Interviewer: The target is the SWIB/MDM2 domain of translation machinery-associated protein 64 from Saccharomyces cerevisiae, and the site spans helices and neighbouring loops. The target's sequence is: TLYKPFNLAKDLLKEVNLASHTYYTSQDIRSAVSQYISVKNLADTKDKGKVIMDDLLFDMVNKKKKVLNASRIIARGEILHPLLTN

The starting binder is an antibody Fv: VH: QVQLQQSGPRLVRPSQTLSLTCAISGDSVSNIGYSWSWIRQSPSRGLEWLGRTYSNNKGRDDYAVSVKSRITVNPDTSRNQFTLQLNSVTPEDTALYYCARGEYGDEGLGTYFAYWGQGTLVTVSS VL: QSALTQPASVSGSPGQSITISCTGTSSDVGDLDFLSWYQQHPDKAPKVLLYEVSNRPSGVSSRFSGSKSGNTASLTISGLQAEDQADYHCSSDPDFKRIVFGGGTKLTVL

A model of the two together, with the target as the first chain:
């Protein structure tokens, strides 16, 4: 399955210097997201299974919907699905 | 079929630089979906991940703390390979060195290694 | 000192099930959700058996299964066979920046 990123995903890809493609595989997206989290130091040092989302990742995961006081902390296993569902 | 073929010297003198090469067939080192690691193995320390490079290589390489000051892993797109350079070696760097392609798991983005080179035994000795 | 602790050796007889453990601390390697297992025969490179605790890549026998409880992951080999005699290594990706390996376990098939 090939993916074509939208605006917020393009910003993430640009931050890790991967924005040169039109289509991406699932592995491409996984690699890019992993690199983004690493480069931006988003892994939660107090809880290794969690990520503390910056503004860009938070907006991507929540699809810019609903201003909420929702936690910026997300389980690693819950990140990818929102990003792969259009 | 993805294959990783290693080459490099088997004897290195203390204080010199250990340099190893991993040639890739069946895939591209520039494939953005994977990372490219060096891992070594010795009787006293077992398997030890040393570091990795990504094809985009803009300060995104990761290195183990134990070797961070001495190691560089570089992709070489023109030859479809990646290299290890380990500076200022001592006899404690004697080990069997492997290259490996890093895969990303289905959920939490964890790295695992499905493809490994054949291994290169490097002895650091006077 | 490895961040992941494995028994140095385990043994079993053909046909038995055996379990190899891999224990970490939550402060160093987290809860091991991203743990993988490798089999290594003498003079061979490691071969991945499982990733993300229990996921089996194509071509790996269903005799190999994985589970986790707390800070301990387990590899179970059912129907033990002579060719299962090998070293087994666990590995974790705890924070997107490093990979850690356990000390390894030598399995002897009696």
């Amino acid at each position: 399955t090939l993916y074509k990123p939208f605006n917020l995903a393009k910003d993430l890809l640009k931050e890790v210097n991967l924005a040169s493609h039109t289509y991406y595989t699932s592995q491409d997206i996984r690699s890019a997201v992993s690199q983004y989290i690493s480069v931006k130091n988003l892994a939660d040092t107090k809880d290794k299974g969690k990520v503390i989302m910056d503004d860009l990742l938070f907006d991507m995961v929540n699809k810019k919907k609903k201003v909420l006081n929702a936690s910026r902390i997300i389980a690693r296993g819950e990140i990818l699905h929102p990003l792969l569902t259009n | 079929q993805v294959q990783l073929q290693q080459s490099g010297p088997r004897l290195v003198r203390p204080s010199q630089t250990l340099s190893l090469t991993c040639a890739i067939s069946g895939d591209s080192v520039s494939n953005i979906g994977y990372s490219w690691s060096w891992i070594r193995q010795s009787p006293s320390r077992g398997l030890e991940w040393l570091g990795r490079t990504y094809s985009n290589n803009k300060g995104r390489d990761d290195y183990a703390v134990s070797v961070k000051s001495r190691i560089t892993v570089n992709p070489d797109t023109s030859r479809n390979q990646f290299t290890l350079q380990l500076n200022s070696v001592t006899p404690e760097d004697t080990a069997l060195y492997y290259c490996a392609r890093g895969e990303y798991g289905d959920e939490g983005l964890g790295t695992y290694f499905a493809y490994w080179g054949q291994g290169t035994l490097v002895t650091v000795s006077s | 000192q490895s961040a992941l602790t494995q028994p140095a050796s385990v043994s079993g007889s053909p046909g038995q099930s055996i379990t190899i453990s891999c224990t970490g601390t939550s402060s160093d390697v987290g809860d091991l959700d991203f743990l993988s297992w490798y089999q290594q025969h003498p003079d061979k490179a490691p071969k991945v058996l499982l990733y993300e605790v229990s996921n089996r890549p194509s071509g790996v026998s269903s005799r190999f299964s994985g589970s986790k409880s707390g800070n301990t992951a387990s590899l179970t080999i059912s129907g033990l066979q002579a060719e299962d005699q090998a070293d087994y290594h666990c590995s974790s990706d705890p924070d997107f920046k490093r990979i850690v390996f356990g000390g390894g376990t030598k399995l002897t098939v009696l």

How should we read the mutants?

Designer: Every structure and change in binding here comes from prediction, not measurement. Each mutant is compared with the parent, the best design so far. Numbering is sequential along each chain.

Interviewer: What does light-chain G to V at position 30, in CDR-L1, do?

Designer: Predicted affinity holds level, so the parent stays. Valine rests against target K48, which glycine only grazes, but heavy-chain N56 cedes its hydrogen bonds to neighbouring N57 and leaves target L18.

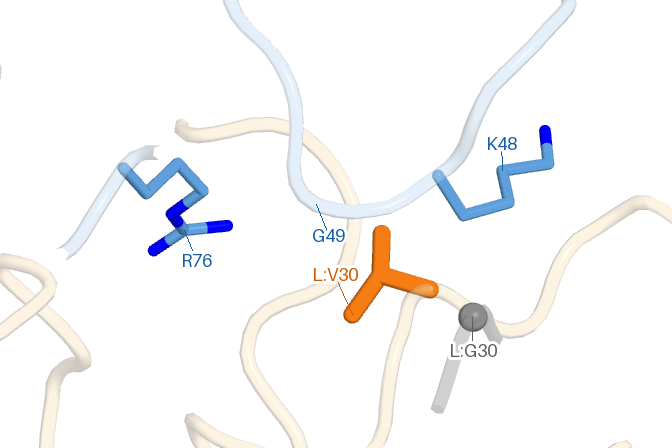
Light-chain G to V at position 30, with the old residue gray, the new orange, and target K48, G49 and R76 blue. Throughout, dashed lines are the polar contacts of just the one model drawn; a bond that most other predictions lack is treated as absent in the text.

Interviewer: And light-chain F to H at position 96, in CDR-L3?

Designer: Predicted affinity falls, and phenylalanine stays. Its ring sits among target S34, I37, S38, A43, V51 and R76. Histidine adds hydrogen bonds to S34 and R76 but loses A43 and V51, suggesting that nonpolar packing matters more here.

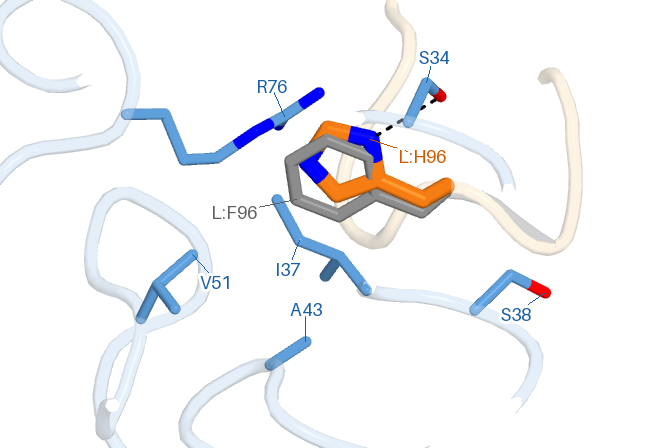
Light-chain F to H at position 96, among target S34, I37, S38, A43, V51 and R76.

Interviewer: What about heavy-chain E to K at position 107, in CDR-H3, with light-chain P to E at position 94, in CDR-L3?

Designer: Predicted affinity rises slightly, making this the parent. Both new residues only skim the target. The backbone hydrogen bond from light-chain P94 to target R76 disappears, while heavy-chain L109 gains one. The contacts offer no clear explanation, and neither mutation can be credited alone.

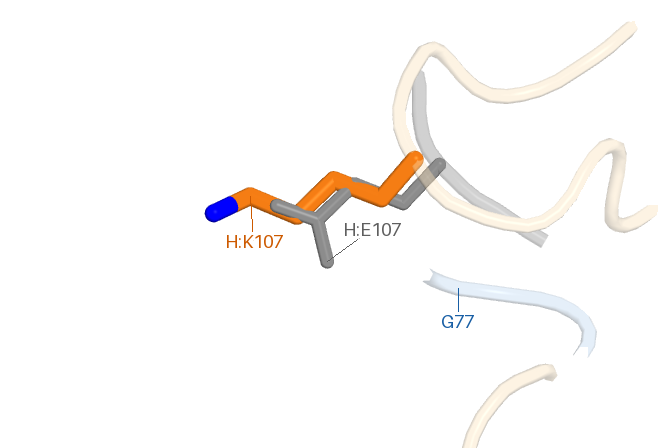
Heavy-chain E to K at position 107, near target G77.

Interviewer: And heavy-chain Y to T at position 104, in CDR-H3?

Designer: There is a slight rise in predicted affinity, and threonine is carried forward. It keeps tyrosine's contacts with target R30 and S31 but gives up Q27 and S34, while heavy-chain D106 settles against R30. The contacts don't clearly explain the gain.

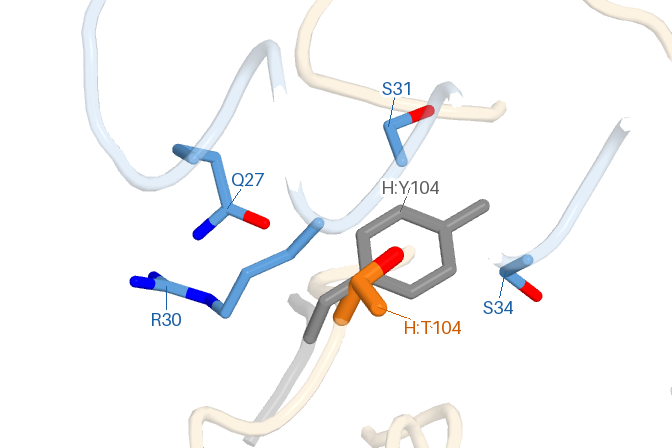
Heavy-chain Y to T at position 104, beside target Q27, R30, S31 and S34.

Interviewer: How does light-chain F to H at position 34, in CDR-L1, fare?

Designer: Predicted affinity falls sharply, so the parent stands. Phenylalanine lies against target G49 and R76, whereas histidine finds no lasting contact. The larger, less polar ring probably makes a better surface for the arginine.

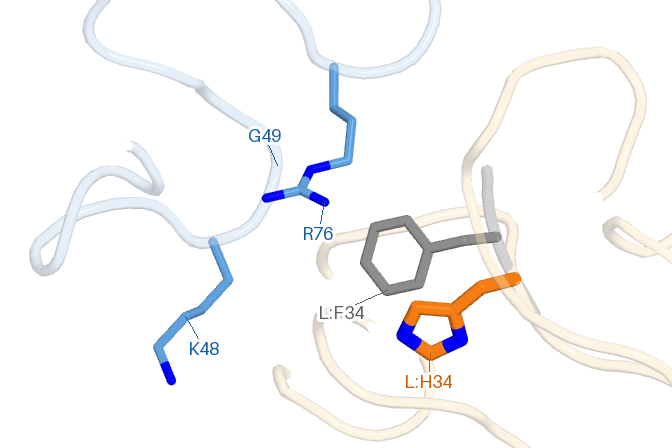
Light-chain F to H at position 34, near target K48, G49 and R76.

Interviewer: Take heavy-chain Y to R at position 34, in CDR-H1, with light-chain K to R at position 97, in CDR-L3.

Designer: Predicted affinity falls, and neither is kept. Heavy-chain R34 loses tyrosine's packing against target Q27, while light-chain R97 still reaches target S38 and N41. Light-chain D93 also loses its salt bridge to target R76, so several causes are possible.

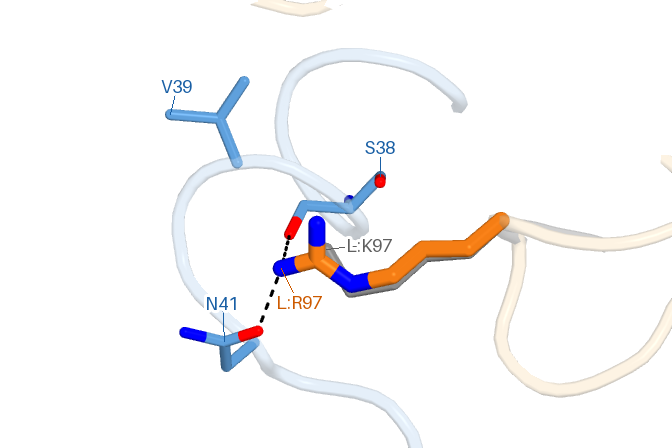
Light-chain K to R at position 97, beside target S38, V39 and N41.

Interviewer: And heavy-chain K to P at position 58, in CDR-H2?

Designer: Predicted affinity hardly moves, and the parent stays. Neither residue touches the target consistently, which may explain the tolerance.

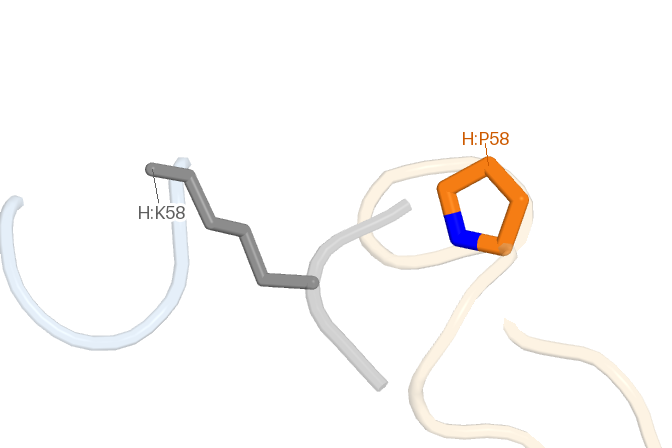
Heavy-chain K to P at position 58, with the old binder overlaid on the new pose and no target residue close enough to draw.

Interviewer: What about heavy-chain N to Y at position 31 and G to K at position 33, both in CDR-H1?

Designer: Together they lower predicted affinity and are dropped. Position 31 stays marginal. Lysine forms a salt bridge with target D28, where glycine makes a backbone hydrogen bond, but heavy-chain I32 loses its packing against target H21, Y24 and D28. The added bulk may shift the loop.

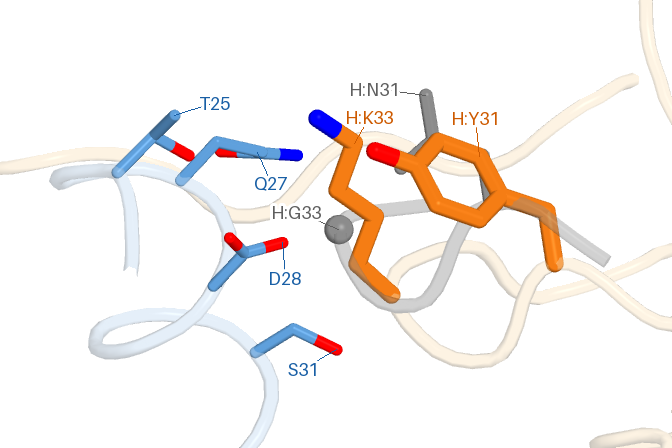
Heavy-chain G to K at position 33 and N to Y at position 31, near target T25, Q27, D28 and S31.

Interviewer: And heavy-chain L to S at position 109, in CDR-H3?

Designer: The fall in predicted affinity is large, so leucine stays. It presses against target R30 and V33, while serine touches only R76, and heavy-chain T104 and D106 lose contacts too. A small polar side chain seems unable to seat this loop on the helix.

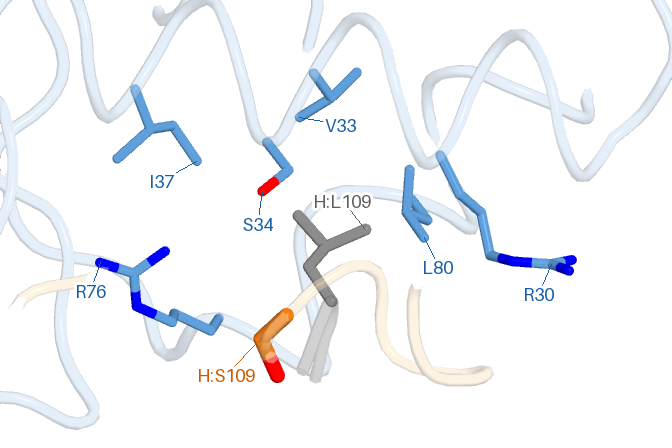
Heavy-chain L to S at position 109, among target R30, V33, S34, I37, R76 and L80.

Interviewer: What follows from heavy-chain T to Y at position 104 and T to V at position 111, both in CDR-H3?

Designer: Predicted affinity is about the same, and neither is adopted. Tyrosine regains target Q27 and S34, while position 111 makes no stable contact either way. Touching more of the target need not help.

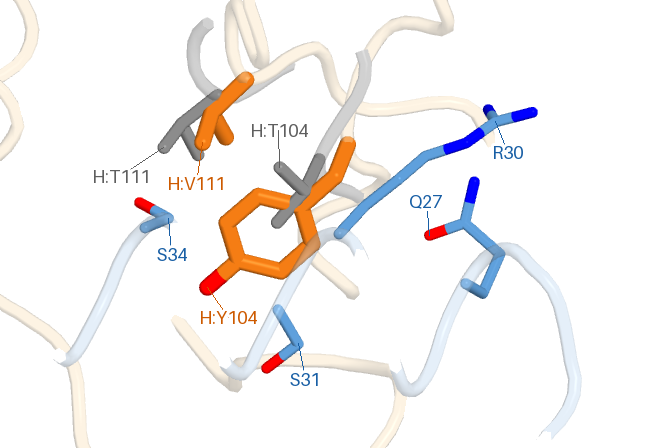
Heavy-chain T to Y at position 104 and T to V at position 111, with target Q27, R30, S31 and S34.

Interviewer: And light-chain D to N at position 31, in CDR-L1?

Designer: That leaves predicted affinity steady and the parent in place. Aspartate grazes target G49, and asparagine also brushes K50 and A75. The charge appears dispensable at this edge.

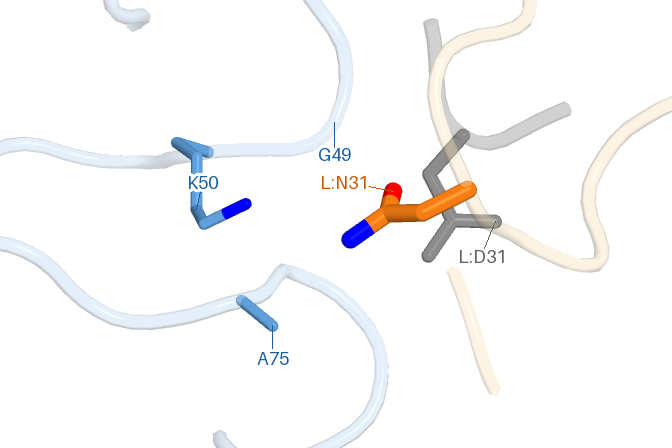
Light-chain D to N at position 31, near target G49, K50 and A75.

Interviewer: Suppose heavy-chain T to Y at position 104 comes with K to Q at position 107 in the same loop.

Designer: Predicted affinity falls, so both are dropped. Tyrosine again reaches target Q27 and S34, and glutamine, like lysine, only skims R76 and G77. Heavy-chain L109 loses its backbone hydrogen bond to R76, but salt bridges form elsewhere, leaving the cause unclear.

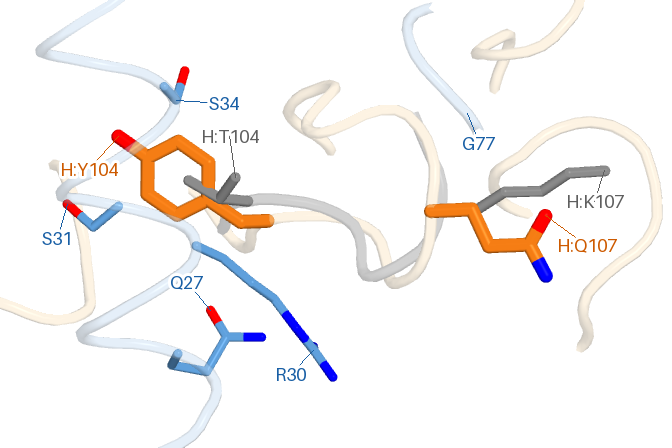
Heavy-chain T to Y at position 104 and K to Q at position 107, with target Q27, R30, S31, S34 and G77.

Interviewer: What about heavy-chain N to V at position 56 and R to Q at position 60, in CDR-H2?

Designer: Predicted affinity shows little change, and the parent stays. Both positions lose hydrogen bonds to the backbone of target V16. However, valine's backbone bonds to target N17, glutamine retains Q35 and V39, and heavy-chain N57 picks up V16 and Q35, perhaps compensating.

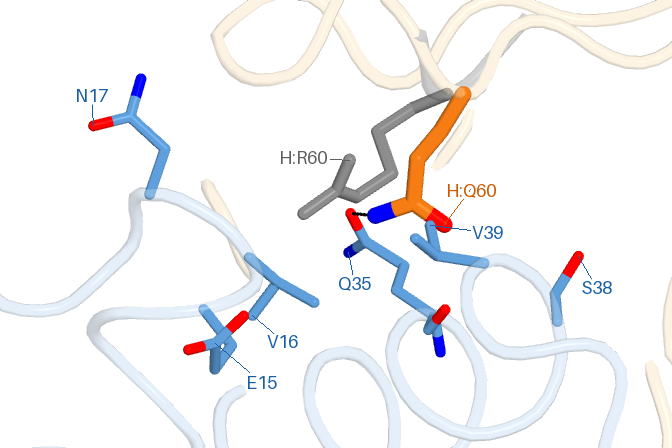
Heavy-chain R to Q at position 60, near target E15, V16, Q35 and V39.

Interviewer: And heavy-chain I to K at position 32, in CDR-H1, with light-chain D to S at position 95, in CDR-L3?

Designer: Predicted affinity falls steeply, and both are discarded. The mutant cannot be placed reliably, so its contacts are unknown. In the parent, heavy-chain I32 nestles among target L18, H21, Y24 and D28, while light-chain D95 only brushes target A43. A charge in isoleucine's place is a plausible cause, though not isolated.

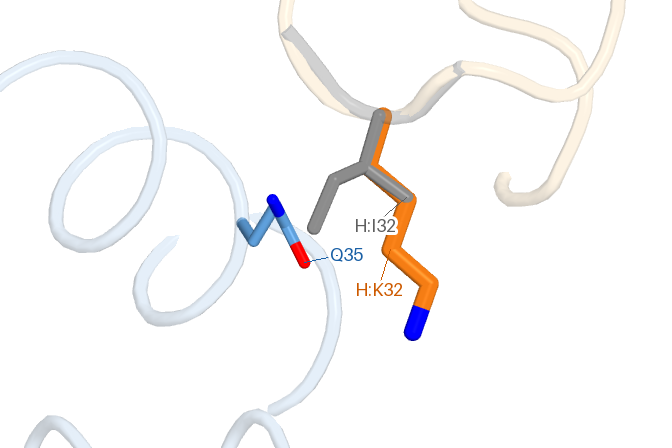
Heavy-chain I to K at position 32, with target Q35 and the old binder overlaid on the new pose.

Interviewer: How does heavy-chain T to Y at position 104 fare with light-chain D to E at position 93, in CDR-L3?

Designer: Predicted affinity falls slightly, and the parent is retained. Glutamate preserves aspartate's salt bridge to target R76, and tyrosine recovers Q27 and S34. Elsewhere, heavy-chain D106 no longer rests against target R30, and light-chain F96 leaves target A43. The small cost cannot be assigned to either mutation.

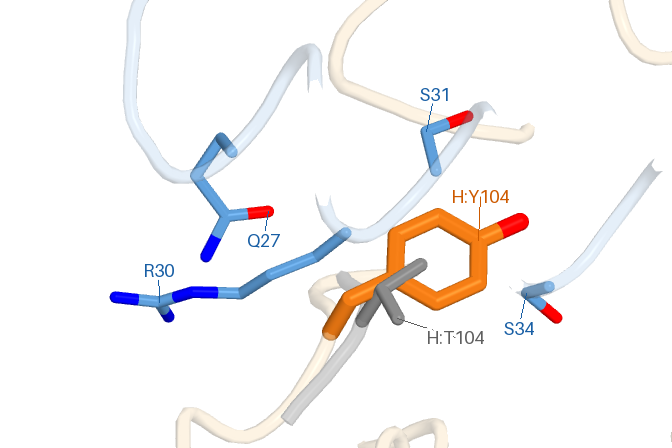
Heavy-chain T to Y at position 104, beside target Q27, R30, S31 and S34.

Interviewer: Consider heavy-chain G to N at position 33 with light-chain F to S at position 96.

Designer: Predicted affinity falls a long way, so the parent remains. The mutant's modelled placement is uncertain. Serine presumably cannot fill phenylalanine's space beside target I37 and V51, and asparagine may disturb the backbone hydrogen bond that glycine makes to target D28. Either or both could be responsible.

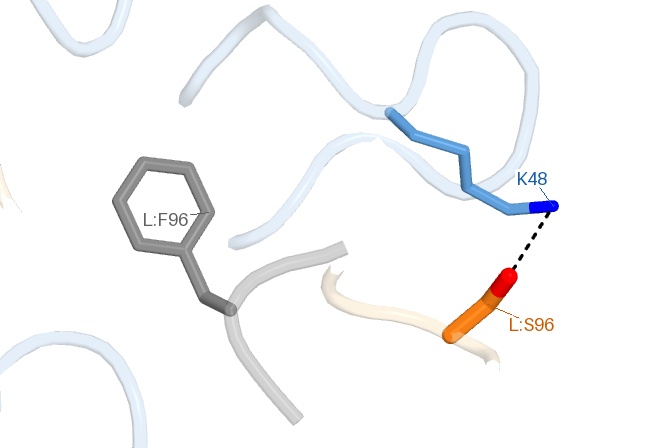
Light-chain F to S at position 96, with target K48 and the old binder overlaid on the new pose.

Interviewer: What about heavy-chain G to W at position 108, in CDR-H3, with light-chain V to W at position 29, in CDR-L1?

Designer: Predicted affinity rises, and this mutant becomes the parent. Heavy-chain W108 keeps glycine's backbone hydrogen bond to target R76 and now lies against R76 and G77. Light-chain W29 rests on target K48, whereas valine only grazes D47. Heavy-chain D106 also regains its salt bridge to target R30, though heavy-chain L109 leaves target V33. Broad aromatic rings generally suit arginine and lysine, so either tryptophan may contribute.

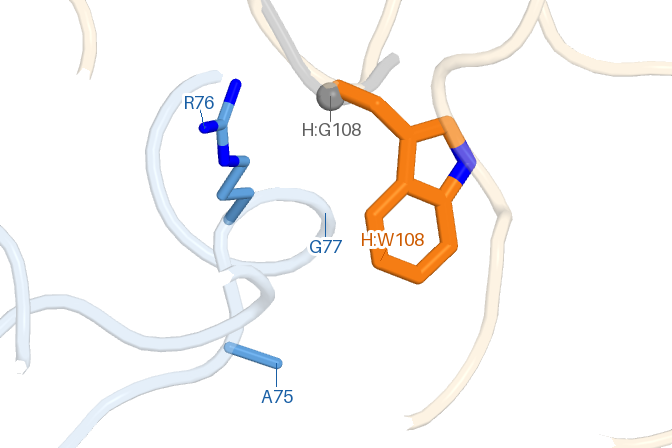
Heavy-chain G to W at position 108, beside target A75, R76 and G77.

Interviewer: And heavy-chain K to Q at position 107 with W to Y at position 108?

Designer: Predicted affinity is essentially unchanged, so the parent stands. Tyrosine reproduces tryptophan's contacts with target R76 and G77, while glutamine only brushes G77, against which lysine rests. Either aromatic ring seems able to serve at position 108.

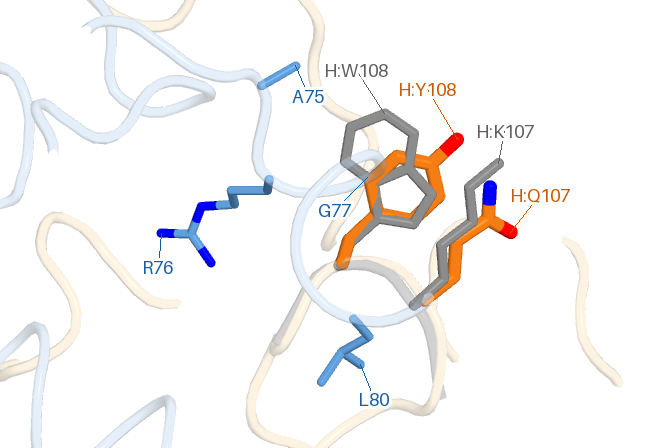
Heavy-chain W to Y at position 108 and K to Q at position 107, with target A75, R76, G77 and L80.

Interviewer: Take heavy-chain I to L at position 32 with light-chain G to R at position 30.

Designer: Predicted affinity stays level, and neither is carried forward. Leucine keeps isoleucine's contacts with target H21, Y24, D28 and S31 but loses L18. Arginine makes a hydrogen bond to the backbone of target K46 and leans on D47, which glycine only skims. The gains and losses may cancel.

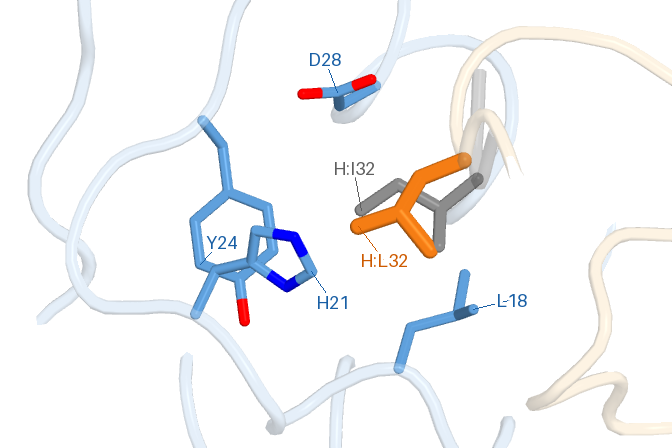
Heavy-chain I to L at position 32, among target L18, H21, Y24 and D28.

Interviewer: Which design comes out best overall?

Designer: It carries heavy-chain Y to T at position 104, E to K at position 107 and G to W at position 108, with light-chain V to W at position 29 and P to E at position 94. Its predicted affinity is far above the starting design's, and its interface is modelled with confidence. Its sequence is: VH: QVQLQQSGPRLVRPSQTLSLTCAISGDSVSNIGYSWSWIRQSPSRGLEWLGRTYSNNKGRDDYAVSVKSRITVNPDTSRNQFTLQLNSVTPEDTALYYCARGETGDKWLGTYFAYWGQGTLVTVSS VL: QSALTQPASVSGSPGQSITISCTGTSSDWGDLDFLSWYQQHPDKAPKVLLYEVSNRPSGVSSRFSGSKSGNTASLTISGLQAEDQADYHCSSDEDFKRIVFGGGTKLTVL

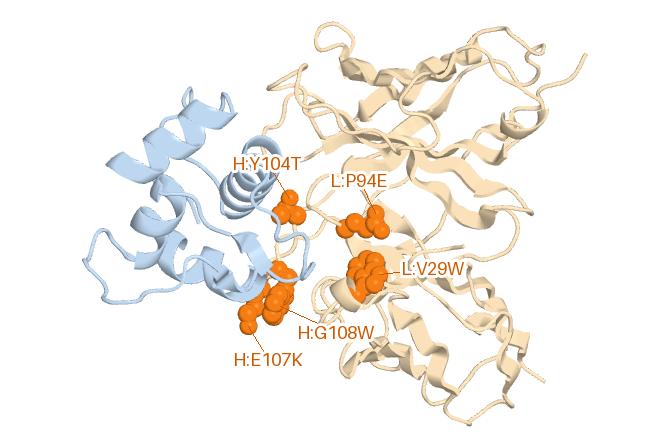
The whole final complex, with the target pale blue, the binder pale orange, and side chains that differ from the start as orange spheres.

Interviewer: So what does this target want from a binder?

Designer: The predictions favor a nonpolar centre. Light-chain F96 sits beside target I37, A43 and V51, light-chain F34 against target R76, and heavy-chain L109 against target R30 and L80. A smaller, more polar residue at any one of these lowers predicted affinity, even when it adds hydrogen bonds.

With less certainty, because the mutations come in pairs, they favor an aliphatic side chain at heavy-chain position 32, glycine at 33 and tyrosine at 34. They also favor aromatic rings at heavy-chain position 108 and light-chain position 29, facing target R76 and K48. In the best model, acidic residues at heavy-chain position 106 and light-chain position 93 pair with target R30 and R76, and a compact threonine suffices at heavy-chain position 104.

CDR-H2 and light-chain positions 30 and 31 appear more forgiving. What the predictions argue against is charge or extra bulk around heavy-chain I32, and trading nonpolar packing for new polar contacts.